# Substitutions in a minibinder against a plant AB hydrolase-1 domain

A lone tryptophan sits in a helix flanking the binding site, an otherwise largely aliphatic surface crossed by a β-strand. The target is an AB hydrolase-1 domain-containing protein from Mesangiospermae, possibly a single domain of it, and the binder has 63 residues.

Target sequence: MVKRKDLATAMNARIVGSGKETIVLAHGFGGDQSVWDKVLPDLAACHRVLLFDWCFSGAVKDPTLYDPVRYSSYDAFVEDLISILDEMKLTSTVFVGHSMSGMIGCIASVRRPDLFGRLVLVGPSPR

Starting binder: MSARIKRRLARRAKRYIPELVPEPEGPDVMVLRGPRVTVTIVANGDEEVARRLAVSVVRRLRS

Predicted starting complex, target first:
């Protein structure tokens, strides 16, 4: 079985701006990283900002990456997030998660405390 | 509206990180402090406003 290597590329991960601290922006259900477009210039002016698209997003070119059975809980999303952060060698990030992504960040931070310095949860609440 | 959103998000976050302790904040922002992580909740009925508030929060968290 092929491990989920090069996941950052497959999920359209990109870094914009520069700074010592990395801000991770995670979109919610039904969207993609473009939801951050209006705020990104302000944030990237003084920060290194990581954006990506979740595998369910229409912006992800490989539709086989999203398996509804595997993604029936937050666990698969958490695994993908951790993989991207490990691939890109990012630690102590400020994670900004919209809606369901806020919960994913909470779970990931328990599993991998080294990857997350602070969490910012942006409403609305999922479910 | 934002008060309800904040309470739901805080309840959900504490489900995963039960050590979180809330601190008084403004109408659209709540801070929950834990031993290893600080969780800031930003809530507004308008998603675009909420995202702008999140950027303001992030900018204050560093300098």
């Amino acid at each position: 079985m092929v491990k989920r290597k090069d996941l950052a590329t497959a999920m359209n991960a990109r870094i914009v701006g520069s700074g010592k601290e990395t801000i991770v922006l995670a979109h919610g259900f039904g969207g993609d990283q473009s939801v951050w477009d209006k705020v990104l210039p302000d944030l990237a002016a003084c920060h290194r900002v990581l954006l990506f698209d979740w595998c369910f997003s229409g912006a992800v070119k490989d539709p086989t990456l999203y398996d509804p059975v595997r993604y029936s809980s937050y666990d698969a999303f958490v695994e993908d997030l951790i993989s991207i952060l490990d691939e890109m060698k990012l630690t102590s990030t400020v994670f900004v998660g919209h809606s369901m992504s806020g919960m994913i960040g909470c779970i990931a931070s328990v599993r991998r405390p080294d990857l997350f310095g602070r969490l910012v949860l942006v409403g609305p609440s999922p479910r | 509206m934002s008060a309800r959103i904040k309470r739901r998000l805080a309840r959900r976050a504490k489900r995963y990180i039960p050590e979180l302790v809330p601190e008084p904040e403004g109408p659209d922002v709540m801070v929950l402090r834990g031993p290893r992580v600080t969780v800031t909740i930003v809530a507004n009925g308008d998603e675009e406003v909420a995202r702008r508030l999140a950027v303001s929060v992030v900018r204050r968290l560093r300098s």

Every structure here, and every gain, loss or tie, is a computational estimate rather than a measurement.

In the starting model, binder strand 3 pairs with the target strand along L119 and L121. Binder helix 1 lies against target M103, C106 and I107, while helix 2 covers target W36, V39, L43 and I23. All substitutions are in the binder, and each variant is compared with the baseline, the best design so far.

## I17Y, V37I, L61M

Together, I17Y, V37I and L61M are predicted to boost binding. Loop residue 17 trades contact with target C106 for V110 and a hydrogen bond to S109, a polar and nonpolar pairing that suits tyrosine. On strand 3, I37 adds target G117 to R118 and L119. In helix 2, M61 stays against target R118 but loses the backbone hydrogen bond. Credit cannot be divided, and all three enter the baseline.

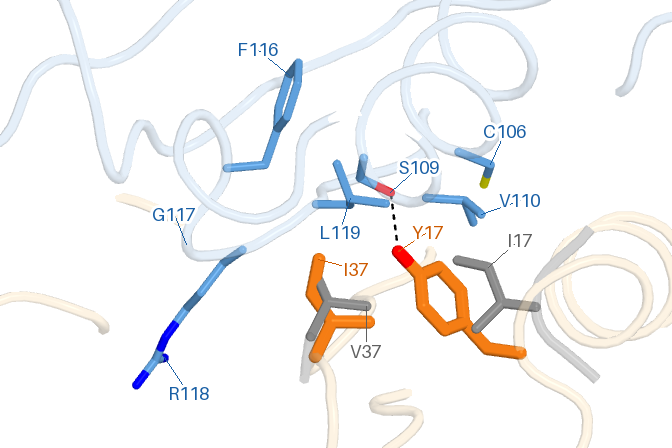
V37I and I17Y near target S109, V110 and G117–L119, with old side chains gray, new ones orange and target residues blue. In every panel, a dashed line is a polar contact in that particular model; the text counts only contacts that most of the models share.

## G45P, R62L

The variant with G45P and R62L is superior by the score. Neither original residue holds a steady contact. Now loop residue P45 meets target P126, and L62 in helix 2 settles among target E21, I23, H47 and V94. Binder V58 also reaches V94. Leucine plausibly suits this partly hydrophobic patch better than a charged arginine, while proline may stiffen the loop. Both are carried forward.

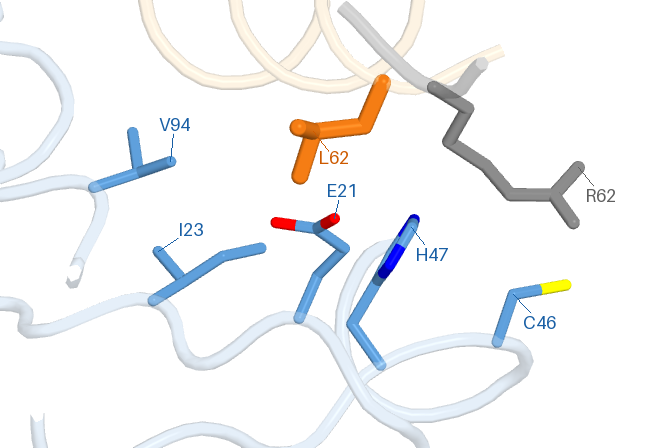
R62L beside target E21, I23, H47 and V94.

## I5M, V42T, A50S

I5M, V42T and A50S come out behind in the prediction. Helix 1 residue 5 shifts from target G123 to P124 and P126. T42 preserves the strand's backbone bonds, and S50 in helix 2 only grazes target V122 and G123. Hydroxyls in nonpolar surroundings may be costly, though the contacts show no clear cause.

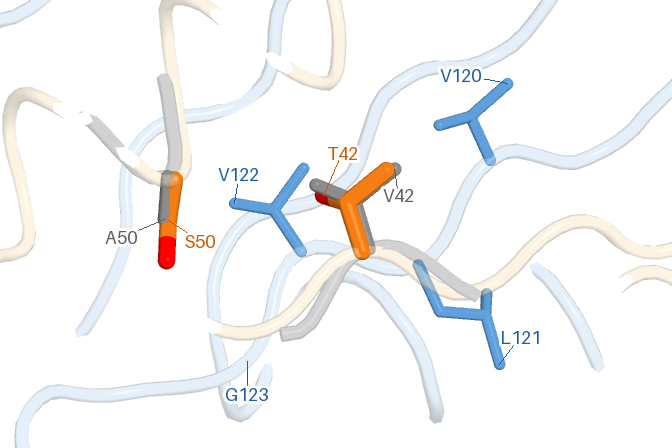
V42T and A50S near target V120–G123.

## L9F, V39I, V55P

Combining L9F, V39I and V55P is expected to hurt badly. F9 in helix 1 gains contact with target S99, M103 and L121–G123, and I39 keeps its strand partners. P55, however, gives up target V39 and L43, and binder R51 loses its hydrogen bond to the target V35 backbone. Proline lacks an amide hydrogen, so distortion of helix 2 is a likely explanation.

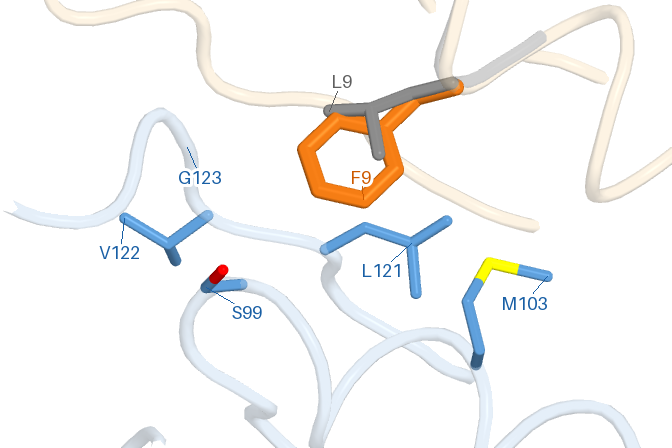
L9F among target S99, M103 and L121–G123.

## Y17F, T38A, A43Q

With Y17F, T38A and A43Q, the design is expected to be a weaker binder. F17 touches more of the target, including C106 and L119, but has no hydroxyl to bond with S109. A38 retains its backbone bond to target L119, and loop residue Q43 meets target G123. The missing hydrogen bond may contribute, as may the loss of threonine's preference for strands.

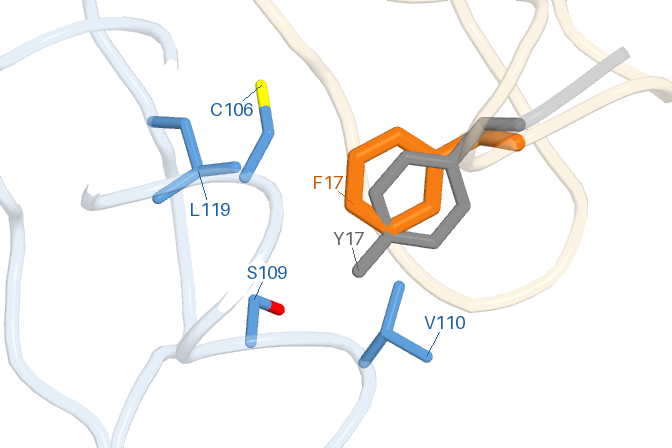
Y17F near target C106, S109, V110 and L119.

## Y16H, Y17D, T40H

The set Y16H, Y17D and T40H is inferior by the score. H16 in helix 1 keeps target I107 but loses C106. D17 drops the S109 bond and places a charge beside target V110. H40 adds target V120 with strand pairing intact. Replacing both tyrosines probably leaves the target's hydrophobic helix less well covered.

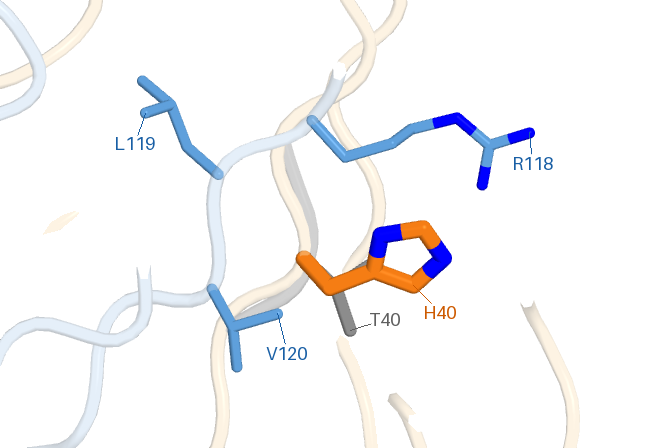
T40H beside target R118–V120.

## Y17Q, V58L, R59E

Y17Q, V58L and R59E are predicted to diminish binding. Q17 retains both target S109 and V110, so that hydrogen bond does not ensure a tie. In helix 2, L58 exchanges target I23 and V94 for V96, and binder L62 loses E21 and V94. E59 brings a like charge near target D42. Disturbed packing, repulsion or the missing ring could each matter.

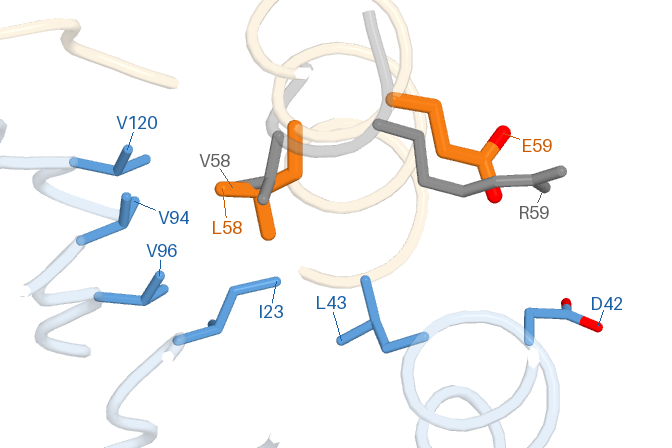
V58L and R59E near target I23, D42, L43, V94 and V96.

## Y16V, R59K

Y16V with R59K leaves the prediction about level, so the baseline stays. Valine still reaches target C106 and I107, suggesting that a smaller hydrophobe can serve here. K59 forms a salt bridge with target D42, while binder I37 loses G117 and R118. These effects may be small or may cancel.

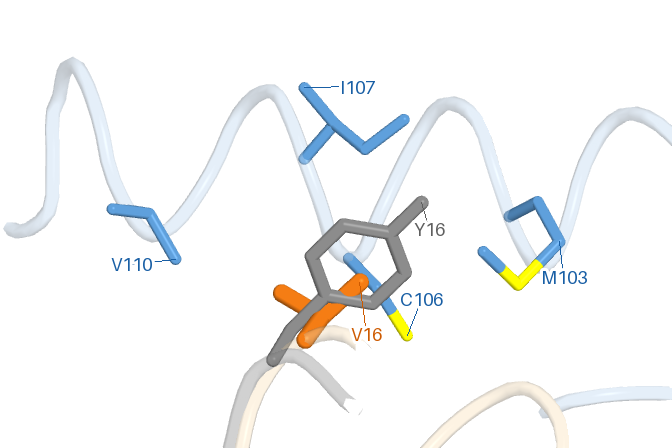
Y16V facing target M103, C106, I107 and V110.

## I41L, A50V, R52D

The variant carrying I41L, A50V and R52D roughly ties with the baseline. On strand 3, leucine preserves the hydrophobic contact with target L121. V50 fits more closely against target V122, although binder V58 loses V94. Residue 52 in helix 2 only brushes target V39 with either charge, which may explain why reversal is tolerated.

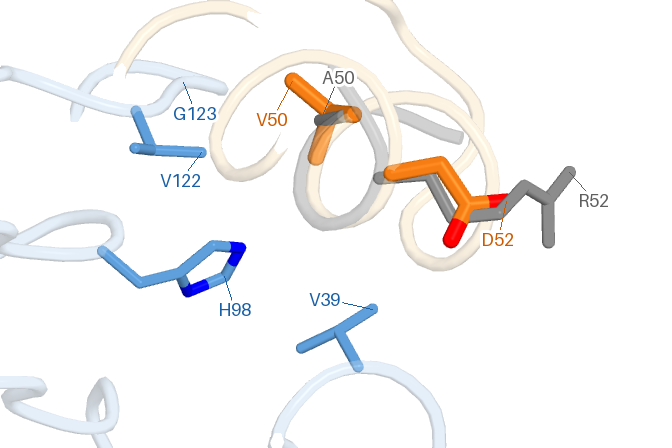
A50V and R52D near target V39, H98 and V122.

## I37K, T40S, R59L

I37K, T40S and R59L have little net effect on predicted binding. K37 leaves target R118 and L119 but hydrogen-bonds to the F116 backbone, perhaps compensating. S40 maintains strand pairing and touches target V120. L59 gains a nonpolar contact with target L43, without evident benefit.

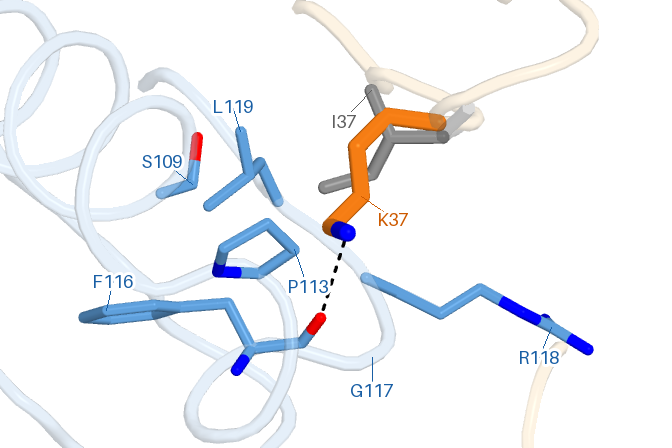
I37K near target F116–L119.

## V39I, V55K, L62I

V39I, V55K and L62I come out about even in the prediction. I39 and I62 keep their predecessors' partners. K55 still lies against target V39 and L43 and adds a salt bridge to D42, as lysine's hydrocarbon stem and charged tip allow. Its tolerance here makes V39I a less likely cause of the earlier large loss.

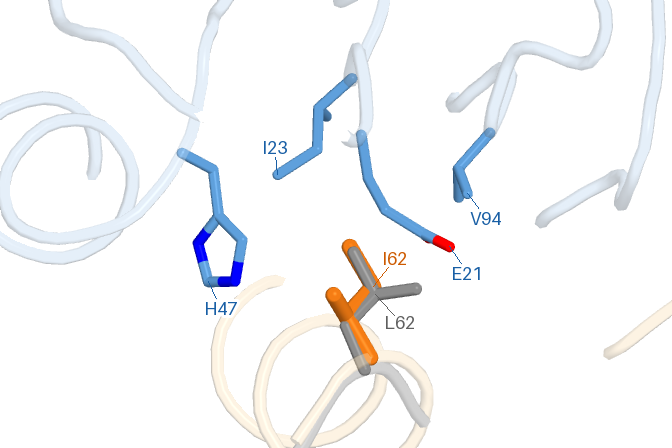
L62I among target E21, I23, H47 and V94.

## I37Q, T40W, R59N

The score is essentially indifferent to I37Q, T40W and R59N together. Q37 bonds to the target F116 backbone while keeping R118 and L119, and N59 bonds to target H47. W40 contacts target V120 with pairing intact, so this position accepts bulk. The gains may offset binder V58 losing V94 and L62 losing I23.

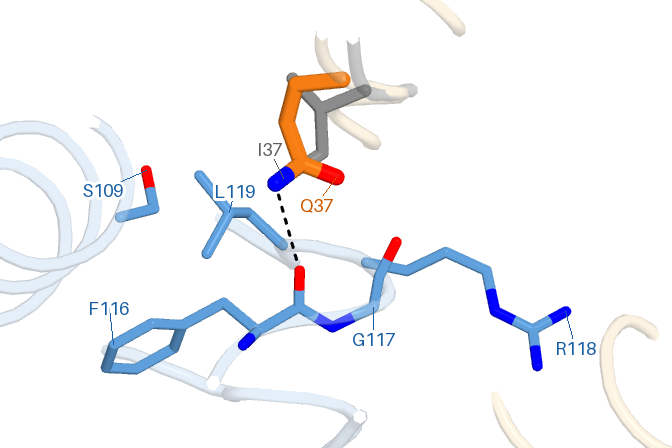
I37Q near target F116–L119.

## I41K, L62F

I41K with L62F is far inferior by the score. K41 still touches target L121, but brings a charge to a hydrophobic contact. F62 loses target I23, and binder V58 loses V94. Since the previous variant tolerates those same losses, the charge or the ring's shape seems the likelier problem.

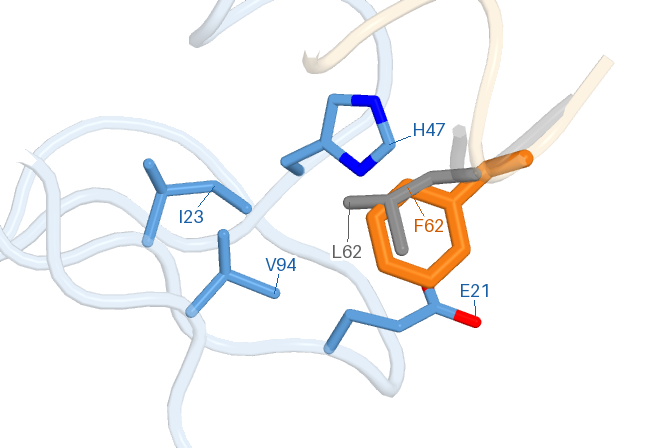
L62F beside target E21, I23, H47 and V94.

## V39L, A54I

The pair V39L and A54I is expected to hurt. L39 keeps target L119 and L121, while I54 in helix 2 presses against V122, which alanine only skims. Binder E47 loses target H98, and R51 loses its bond to the V35 backbone. The added bulk may displace helix 2.

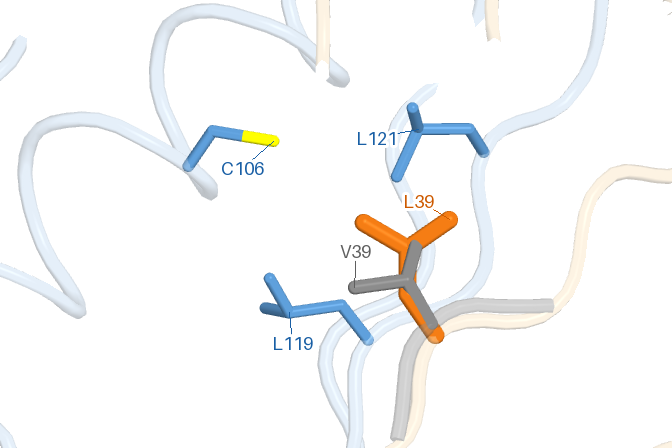
V39L near target C106, L119 and L121.

## L9E, R12K

L9E and R12K leave predicted binding much as it is. Both helix 1 residues now hydrogen-bond to target S125, and K12 also bonds to the R127 backbone while keeping M103. Such bonds at the target chain's end may gain little over bonds to water.

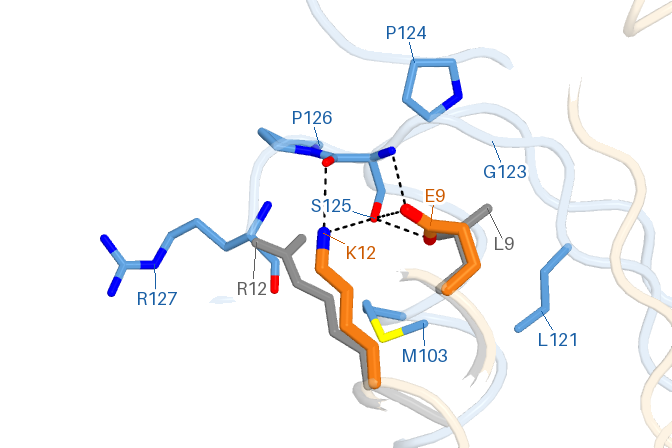
L9E and R12K near target M103 and G123–R127.

## N44Q, V55F, L62Y

With N44Q, V55F and L62Y, the design is expected to be a much weaker binder. Loop residue Q44 remains peripheral, and F55 keeps target V39 and L43 while adding D42. Y62 bonds to target E21 but abandons I23 and V94. This second aromatic at 62 suggests a poor fit for rings, though crowding by F55 may contribute.

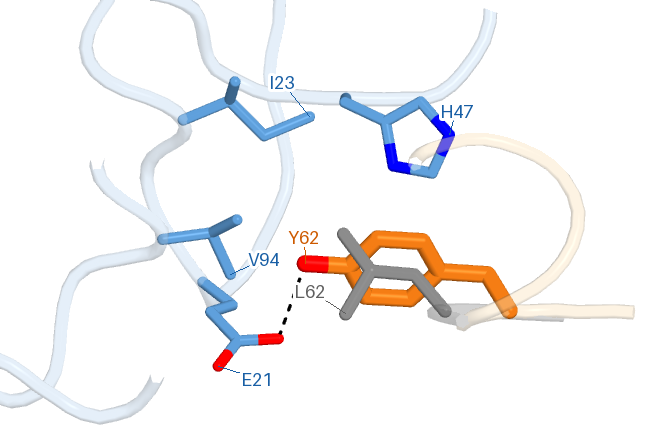
L62Y beside target E21, I23, H47 and V94.

## I5D, R52D

I5D with R52D is about neutral in the prediction. D5 moves from target G123 to P124 and bonds to the S125 backbone, while D52 again hardly engages the target. Both positions appear peripheral enough to accept a negative charge.

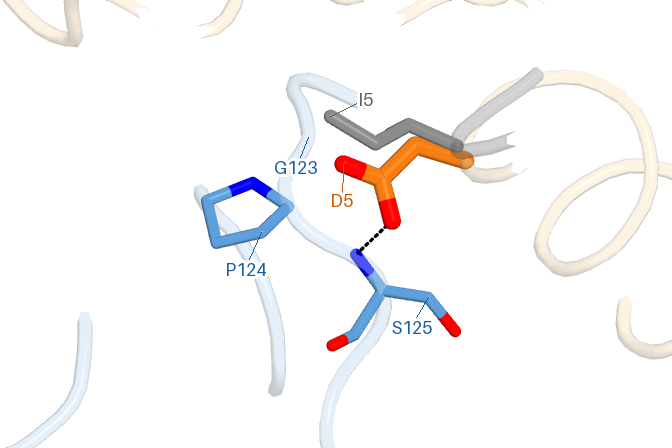
I5D near target G123–S125.

## T38V, V39A

T38V and V39A finish level with the baseline by the score. V38 keeps its backbone bond to target L119 and adds contact with R118. A39 largely withdraws from target L119 and L121. Either that packing is dispensable or gains elsewhere compensate.

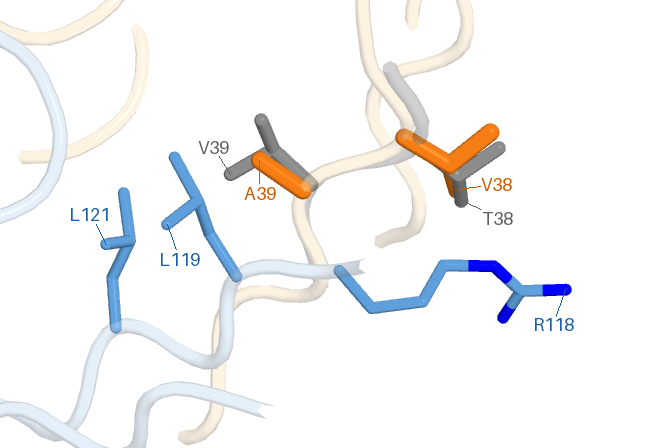
T38V and V39A along target R118, L119 and L121.

## T40F, I41D

T40F and I41D are predicted to diminish binding sharply. F40 keeps strand pairing and touches target V120, much like the tolerated tryptophan. D41 nearly loses target L121. Aspartate is the stronger suspect, being charged, short and poorly suited to strands.

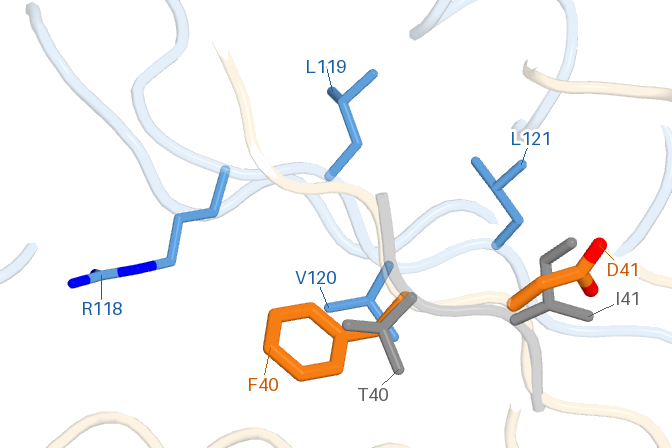
T40F and I41D along target R118–L121.

## The resulting design

The best design is the second variant, which combines I17Y, V37I, G45P, L61M and R62L. It comes out far ahead of the start in the prediction, with a confidently modelled interface.

Final binder: MSARIKRRLARRAKRYYPELVPEPEGPDVMVLRGPRITVTIVANPDEEVARRLAVSVVRRMLS

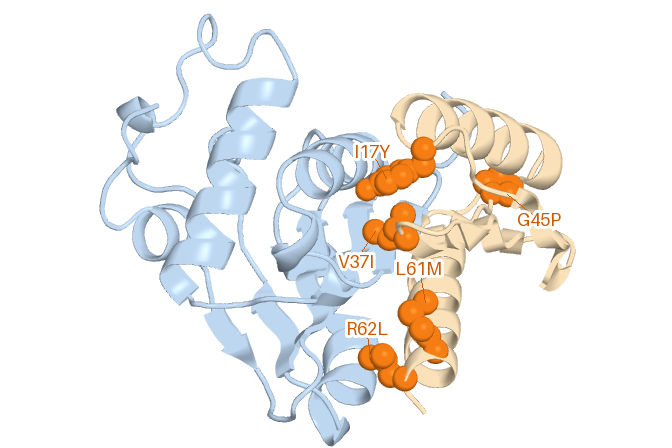
The final complex, with the target pale blue, the binder pale orange and side chains that differ from the start as orange spheres.

## What this target wants

The predictions favor a binder strand paired through residues 38, 40 and 42 with target L119, L121 and G123, with an aliphatic residue at 41 against L121. Along helix 2, they favor valine at 58 and leucine or isoleucine at 62, covering target I23, L43 and V94. Position 55 takes valine or lysine, and binder E48 and R51 add polar links to target K38 and the V35 backbone.

Against the target helix bearing C106 and V110, the models favor a hydrophobe at 16 and tyrosine at 17. Proline at 45 accompanies a predicted gain, while positions 37, 40 and 52 accept varied chemistry.

The predictions argue against charge at 41, aromatics at 62, and proline or phenylalanine at 55, and more tentatively against bulk at 54. Each of these inferences rests on substitutions made in combination, and extra hydrogen bonds or salt bridges are no assurance of stronger predicted binding.